User: The target is a YCII-related domain-containing protein from Methanomicrobiales, or possibly one domain of it.

Target sequence: MNPVMRCMSQRLDFISLLRLKRPDFLTTMTPEEEVTMGEHIEYVRNLSALGNIAMSGAAVDGSVGIVIYRVDSADEARRLFYNDPAVIAGIGYPELHQFRIGHLTAS

Starting minibinder, 83 residues: MSEERERILRKVVELFREYRRKYGLKFFSQEGMEASFEFILAIKSGDVEKLEEIVELMSEFADTPEQRELVEILRKLVDKLKS

Backbone model:
Amino acid sequence: MNPVMRCMSQRLDFISLLRLKRPDFLTTMTPEEEVTMGEHIEYVRNLSALGNIAMSGAAVDGSVGIVIYRVDSADEARRLFYNDPAVIAGIGYPELHQFRIGHLTAS
Amino acid sequence: MSEERERILRKVVELFREYRRKYGLKFFSQEGMEASFEFILAIKSGDVEKLEEIVELMSEFADTPEQRELVEILRKLVDKLKS
Repeated sequence: MNPVMRCMSQRLDFISLLRLKRPDFLTTMTPEEEVTMGEHIEYVRNLSALGNIAMSGAAVDGSVGIVIYRVDSADEARRLFYNDPAVIAGIGYPELHQFRIGHLTAS
Repeated sequence: MSEERERILRKVVELFREYRRKYGLKFFSQEGMEASFEFILAIKSGDVEKLEEIVELMSEFADTPEQRELVEILRKLVDKLKS
């Protein structure tokens, strides 16, 4: 098996959810919370460039954000998720689950 | 962070809060919301080149008078940081 095929065949998907603790968060953010959101966006973009993000997005009302991590192990998924600046800041209730994508339509 | 950058950062945070409250969360597209967060981070880091890039990106997506108004306010604030 060539190295590229070996890498692709062993990756797992994990869905993370971060449900905001404060329902009016997006209209009441402090300067520090706004900075944290910028750091979160940068963190996700950096991981996406490394091939570790299958998808990311958020409910339009800001109630929940999701990131689907593409990783080699559950330990790696936990490491990436719990190192997210938004998670560290404690702005929401974190959840992480191994995930199987059933359908994905190119936009 | 300089006192001037701190002042501008707080001003922009309040500006974004006012627009979100006045016009609702749909005022910003997903790209616009992310750009607004990146703008705040760029102020804190003092990255004027990035600030200019973000303002021009937001200008390209501004479809309403209110969005264009916000972009022009941000452009003027970036100009202050350049001088």

Where does this binder sit?

Reply: Mainly along a target helix bearing Glu34, Val35, Gly38, Ile41 and Arg45, and against nearby Leu26, Thr27 and Met29. The binder uses its first two helices and the loop between them. All structures and binding changes here are computed, not measured.

User: Were the binder to carry K44H, how would it fare against the starting design?

Reply: Likely better. In binder helix 2, His44 rests on target Val35 as lysine did. Elsewhere, binder Arg17 gains a hydrogen bond to the target's Met29 backbone, while binder Phe37 loses contact with target Glu34. These shifts do not clearly explain the gain. This design becomes the parent, the best so far, on which further edits build.

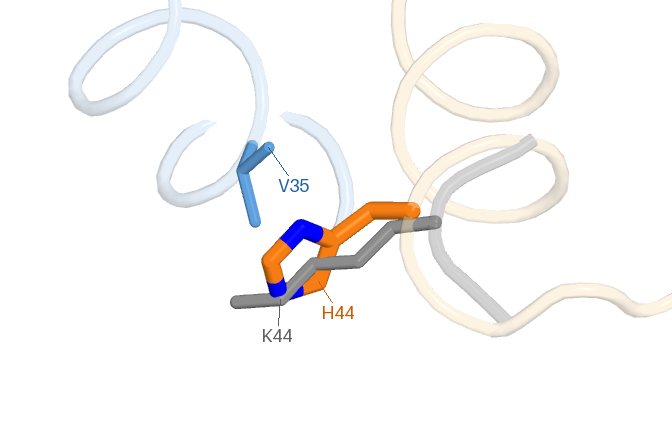
K44H beside target Val35, with the old side chain gray, the new one orange and target residues blue. Dashes in these pictures mark polar contacts in a single prediction; some don't hold up in repeat predictions, and the text doesn't count them.

User: Suppose R20H and E38A were present. Would this be a poorer binder in the model?

Reply: Yes, a far poorer one is predicted, with no reliable placement on the target. In the parent, binder Arg20 forms a salt bridge with target Glu34, and binder Glu38 with target Arg45. Short, mostly neutral histidine and uncharged alanine probably sustain neither.

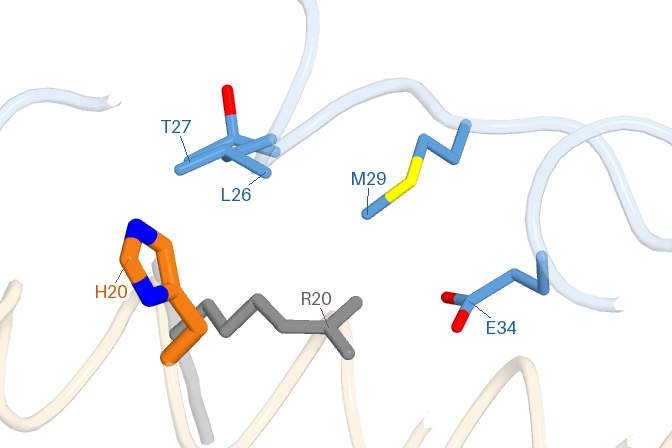
R20H overlaid on the parent's pose, near target Met29 and Glu34.

User: Is the target expected to be bound less tightly after L25F and L41Y?

Reply: Yes, much less tightly, by prediction. The binder's loop residue Leu25 touches target Leu26 and Asp61, and its Leu41 lies against target Gly38 and Glu39. The variant's pose is uncertain; either larger ring might crowd its site.

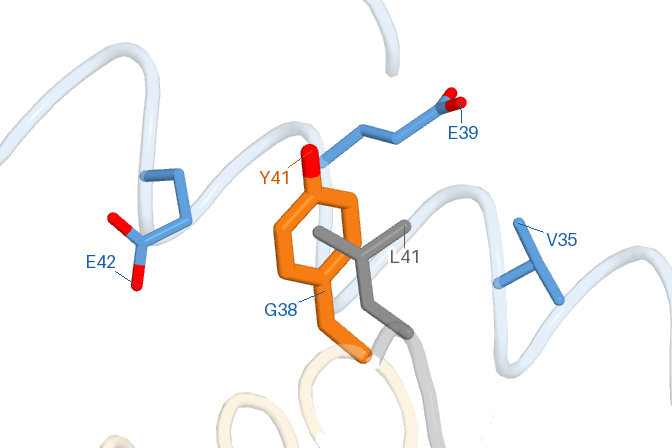
L41Y with target Gly38, Glu39 and Glu42.

User: Quick question: do R21A and F37N improve computed binding?

Reply: No, predicted binding is far worse, and no clear pose emerges. Binder Arg21 hydrogen-bonds to the target's Thr27 backbone, while binder Phe37 covers target Met29, Met37 and Ile41. Alanine cannot make that side-chain bond, and polar asparagine seems ill suited to the greasy patch.

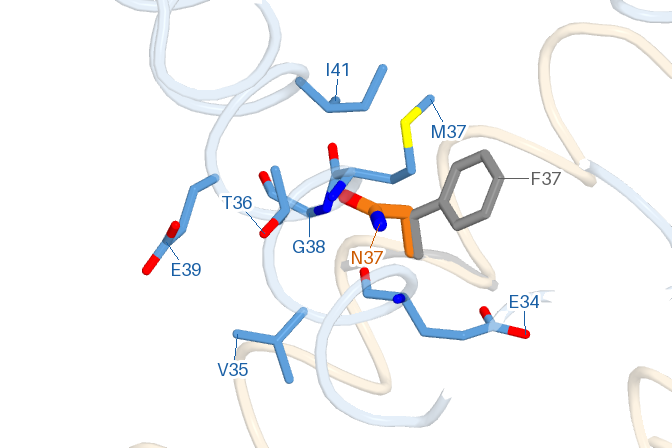
F37N overlaid on the parent's pose, near target Met37 and Ile41.

User: Is R20N with I40R predicted to be affinity-enhancing, affinity-reducing or neutral?

Reply: Strongly affinity-reducing in the model, which cannot place the variant reliably. Asparagine lacks the charge binder Arg20 offers target Glu34. Binder Ile40 fits against target Glu34 and Val35, where a long, charged arginine may be hard to accommodate.

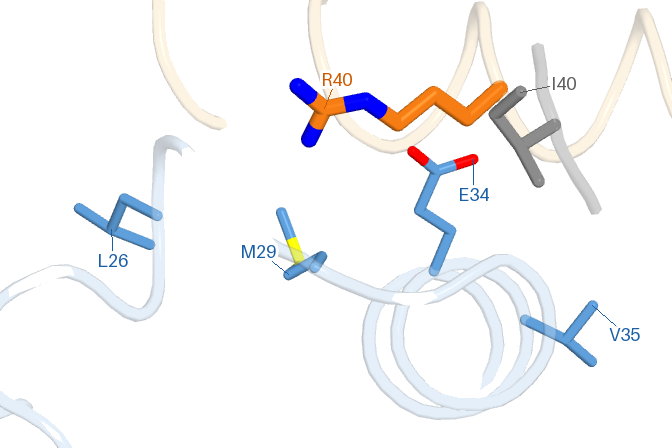
I40R with target Glu34 and Val35.

User: Would a variant with R20A and E34Y be predicted to bind more weakly than the parent, or more strongly?

Reply: Much more weakly, most likely. The edits remove the charges behind two salt bridges: binder Arg20 to target Glu34, and the binder's own Glu34 to target Arg45. No dependable pose remains, and either loss could be responsible.

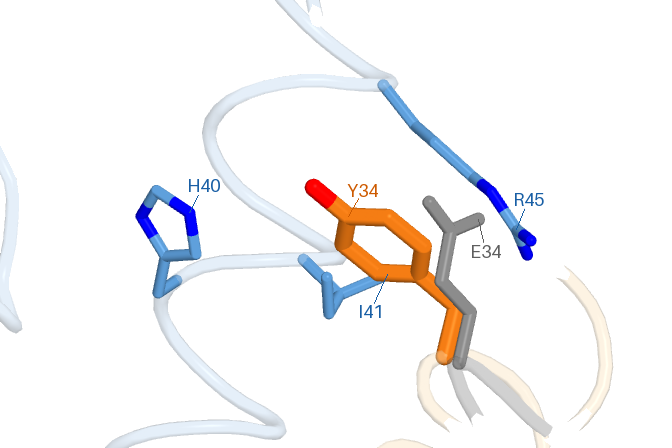
E34Y overlaid on the parent's pose, near target Ile41 and Arg45.

User: How would the binder fare with R21Y alone?

Reply: Likely far worse than the parent, with its position unresolved. Arg21, in binder helix 1, lies against target Thr27 and bonds to its backbone. A rigid tyrosine ring probably cannot reproduce the reach and hydrogen bonding of flexible arginine.

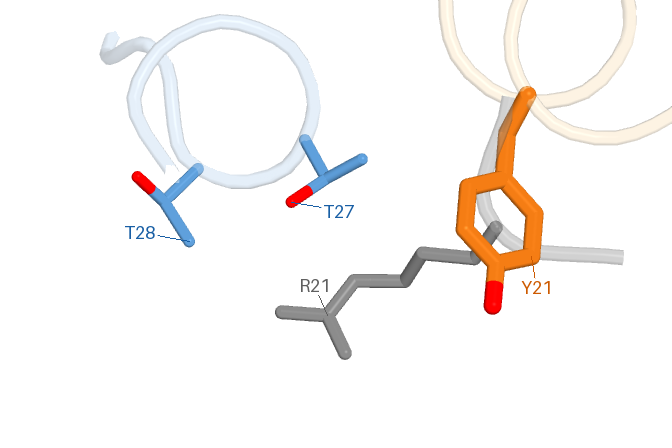
R21Y overlaid on the parent's pose, near target Thr27 and Thr28.

User: Suppose E34K and F37L were present. Would modelled binding suffer?

Reply: Yes, severely, according to the prediction, which gives no trustworthy pose. Lysine would put a positive charge by target Arg45, where glutamate made a salt bridge. Leucine may also cover the target's methionine patch less fully than phenylalanine. This trial cannot separate the two.

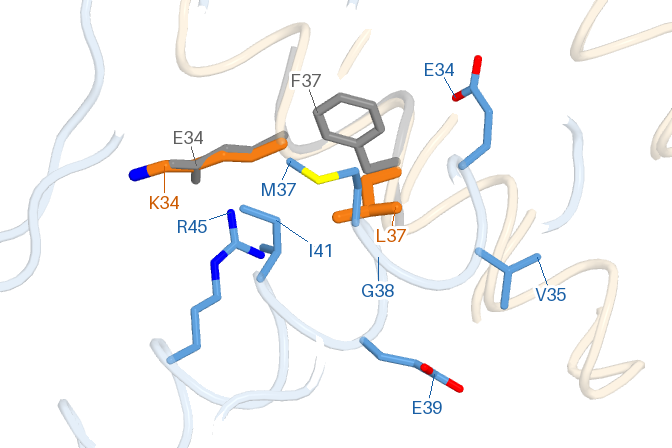
F37L and E34K overlaid on the parent's pose, near target Met37, Ile41 and Arg45.

User: Is the target predicted to be held less tightly after K26G?

Reply: No, about equally tightly in the model. Lys26, in the binder's loop, has no consistent target contact, and glycine only grazes target Val60, so little seems to be at stake. The parent stays.

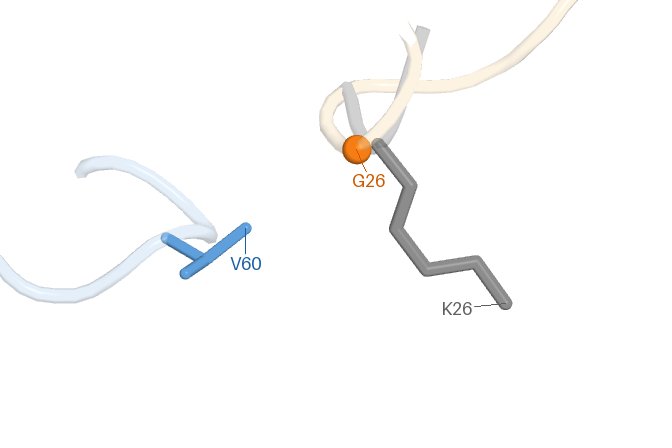
K26G beside target Val60.

User: With I40Y and H44L, is it predicted to bind better?

Reply: No, it is expected to bind far worse, with no settled pose. Binder Ile40 and His44 both touch target Val35. Tyrosine may be too bulky there, though replacing histidine with leucine could also contribute.

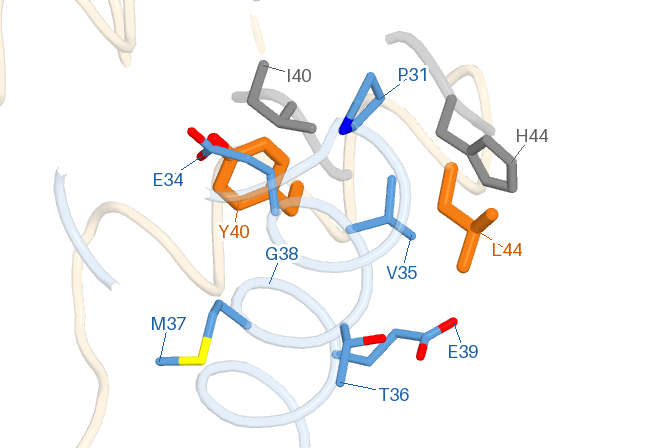
I40Y and H44L overlaid on the parent's pose, near target Glu34 and Val35.

User: How would you categorise the effect of R17I with I40F?

Reply: As sharply reducing predicted affinity; the binder's placement becomes uncertain. Isoleucine cannot keep binder Arg17's hydrogen bond to the target's Met29 backbone. At binder position 40, phenylalanine may crowd target Glu34 and Val35, but neither edit is isolated.

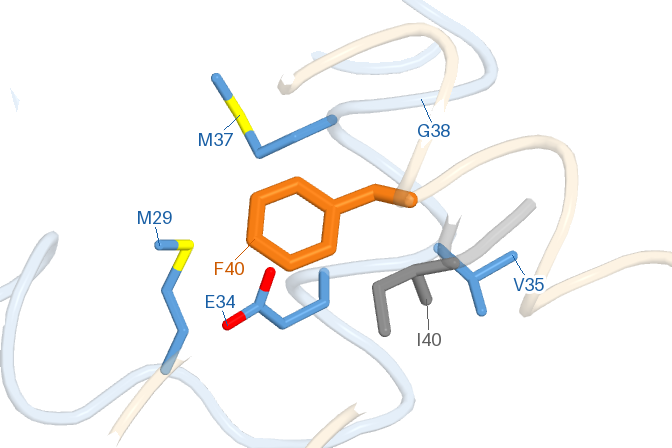
I40F overlaid on the parent's pose, near target Glu34 and Val35.

User: Would a variant with E38L and K80E be expected to bind more weakly or more strongly?

Reply: More strongly, most likely. Binder Leu38 gives up glutamate's salt bridge to target Arg45 but nestles against target Ile41, Glu42 and Arg45, plausibly using the nonpolar stems of the charged residues. Binder Arg17 loses its bond to target Met29. Position 80, in binder helix 4, makes no steady target contact either way, although its charge reversal could matter. Both edits join K44H in the parent.

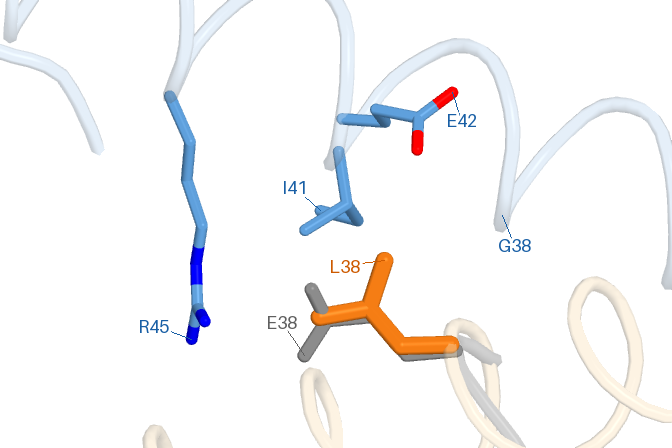
E38L with target Ile41, Glu42 and Arg45.

User: Were this parent to carry L41D, how would it fare?

Reply: Likely far worse, with no convincing placement. Binder Leu41 covers target Gly38, Glu39 and Glu42. Aspartate offers less nonpolar surface and is probably repelled by those glutamates.

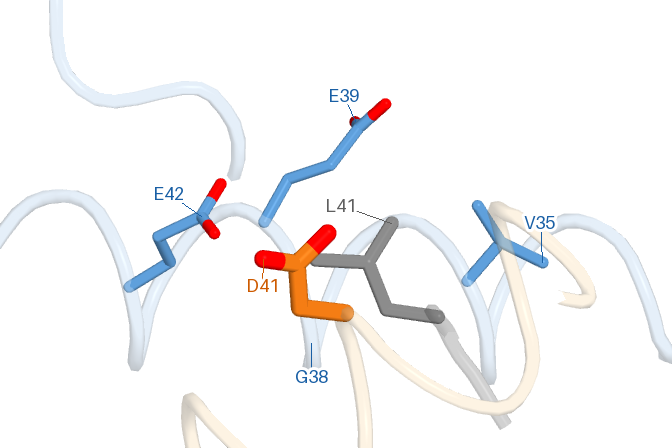
L41D overlaid on the parent's pose, near target Gly38, Glu39 and Glu42.

User: Suppose it had L38Y and L41V. Would it be modelled as a poorer binder?

Reply: Yes, a much poorer one is expected. Binder Tyr38 keeps leucine's partners and adds a hydrogen bond to target Arg45, and binder Phe37 gains contact with target Gly38. However, binder Val41 reaches only target Gly38, losing Glu39 and Glu42. That shorter reach may outweigh the additions, or tyrosine may carry its own cost.

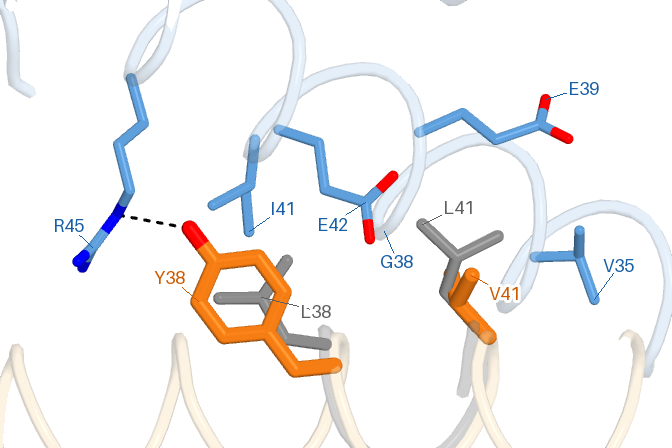
L38Y and L41V with target Gly38, Glu42 and Arg45.

User: Will computed binding be looser after R17T and L25Y?

Reply: No, it is predicted to be about as tight. Binder residue 17 shifts from target Thr28 to Thr27, and binder residue 25 trades target Leu26 and Asp61 for Val60. These positions may be tolerant, or the effects may cancel. Neither edit is kept.

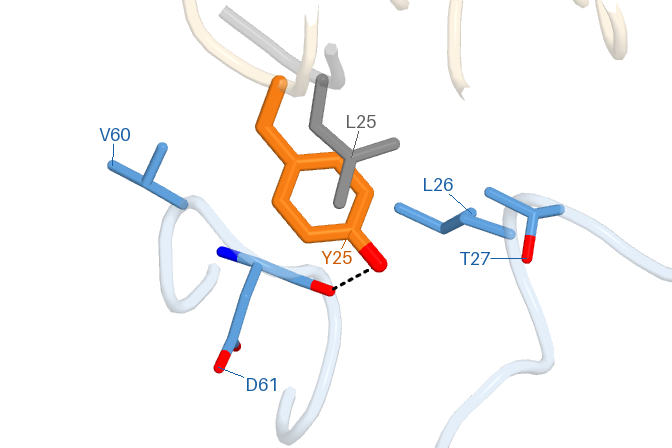
L25Y with target Leu26, Val60 and Asp61.

User: Quick question: does E34R help predicted binding?

Reply: No, computed binding falls steeply, and the pose is undetermined. Binder Glu34 leans on target Ile41 and pairs with target Arg45. Arginine presumably turns that attraction into repulsion.

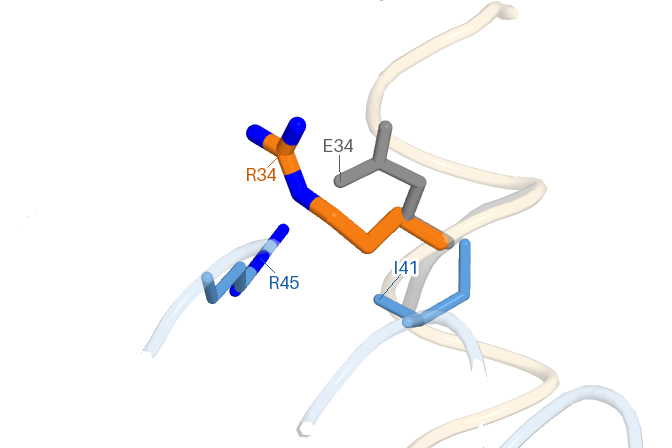
E34R overlaid on the parent's pose, near target Ile41 and Arg45.

User: Is I40V with S45K expected to be affinity-enhancing, affinity-reducing or neutral?

Reply: Affinity-enhancing, as modelled. Binder Val40 keeps isoleucine's contacts with target Glu34 and Val35. Binder Ser45 had no steady partner, whereas Lys45 forms a salt bridge with target Glu42, a plausible source of the gain, though not tested alone. Binder Phe37 also regains target Glu34, while binder Arg20 loses a hydrogen bond to the target's Leu26 backbone. Both edits are kept.

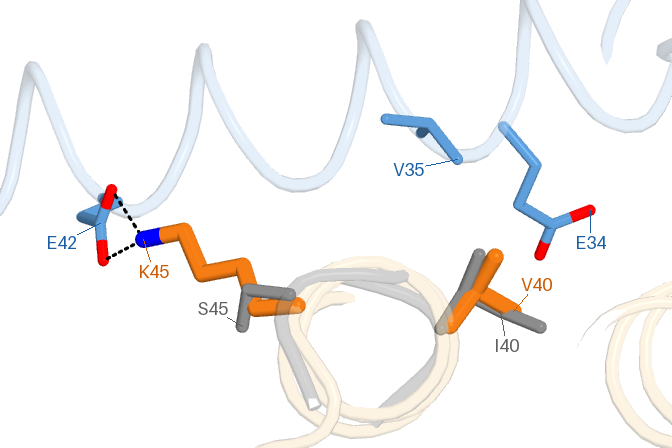
I40V and S45K with target Glu34, Val35 and Glu42.

User: Which design is best overall?

Reply: The one carrying E38L, I40V, K44H, S45K and K80E. It is predicted to be far better than the start, and its interface is modelled with confidence.

Final sequence: MSEERERILRKVVELFREYRRKYGLKFFSQEGMEASFLFVLAIHKGDVEKLEEIVELMSEFADTPEQRELVEILRKLVDELKS

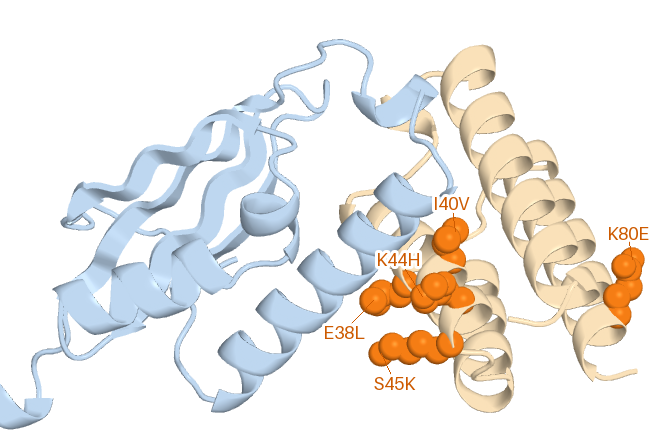
The final complex, with the target pale blue, the binder pale orange and side chains that differ from the start as orange spheres.

User: What does this target want from a binder?

Reply: The predictions favor a nonpolar face on binder helix 2: Phe37 over target Met29, Met37 and Ile41; Leu38 against target Ile41, Glu42 and Arg45; valine or isoleucine at 40 beside target Val35; and Leu41 across target Gly38. Histidine is preferred to lysine at binder position 44.

Around that face, they favor complementary charges: binder Arg20 for target Glu34, binder Glu34 for target Arg45, and binder Lys45 for target Glu42. Binder Arg21 holds the target's Thr27 backbone. Not every salt bridge is needed, since binder Glu38 proves replaceable.

Single edits argue most clearly against tyrosine at binder position 21, positive charge at 34 and negative charge at 41. Bulky residues at 40 and replacements for binder Arg20 or Phe37 also look best avoided, though that evidence comes only from paired edits.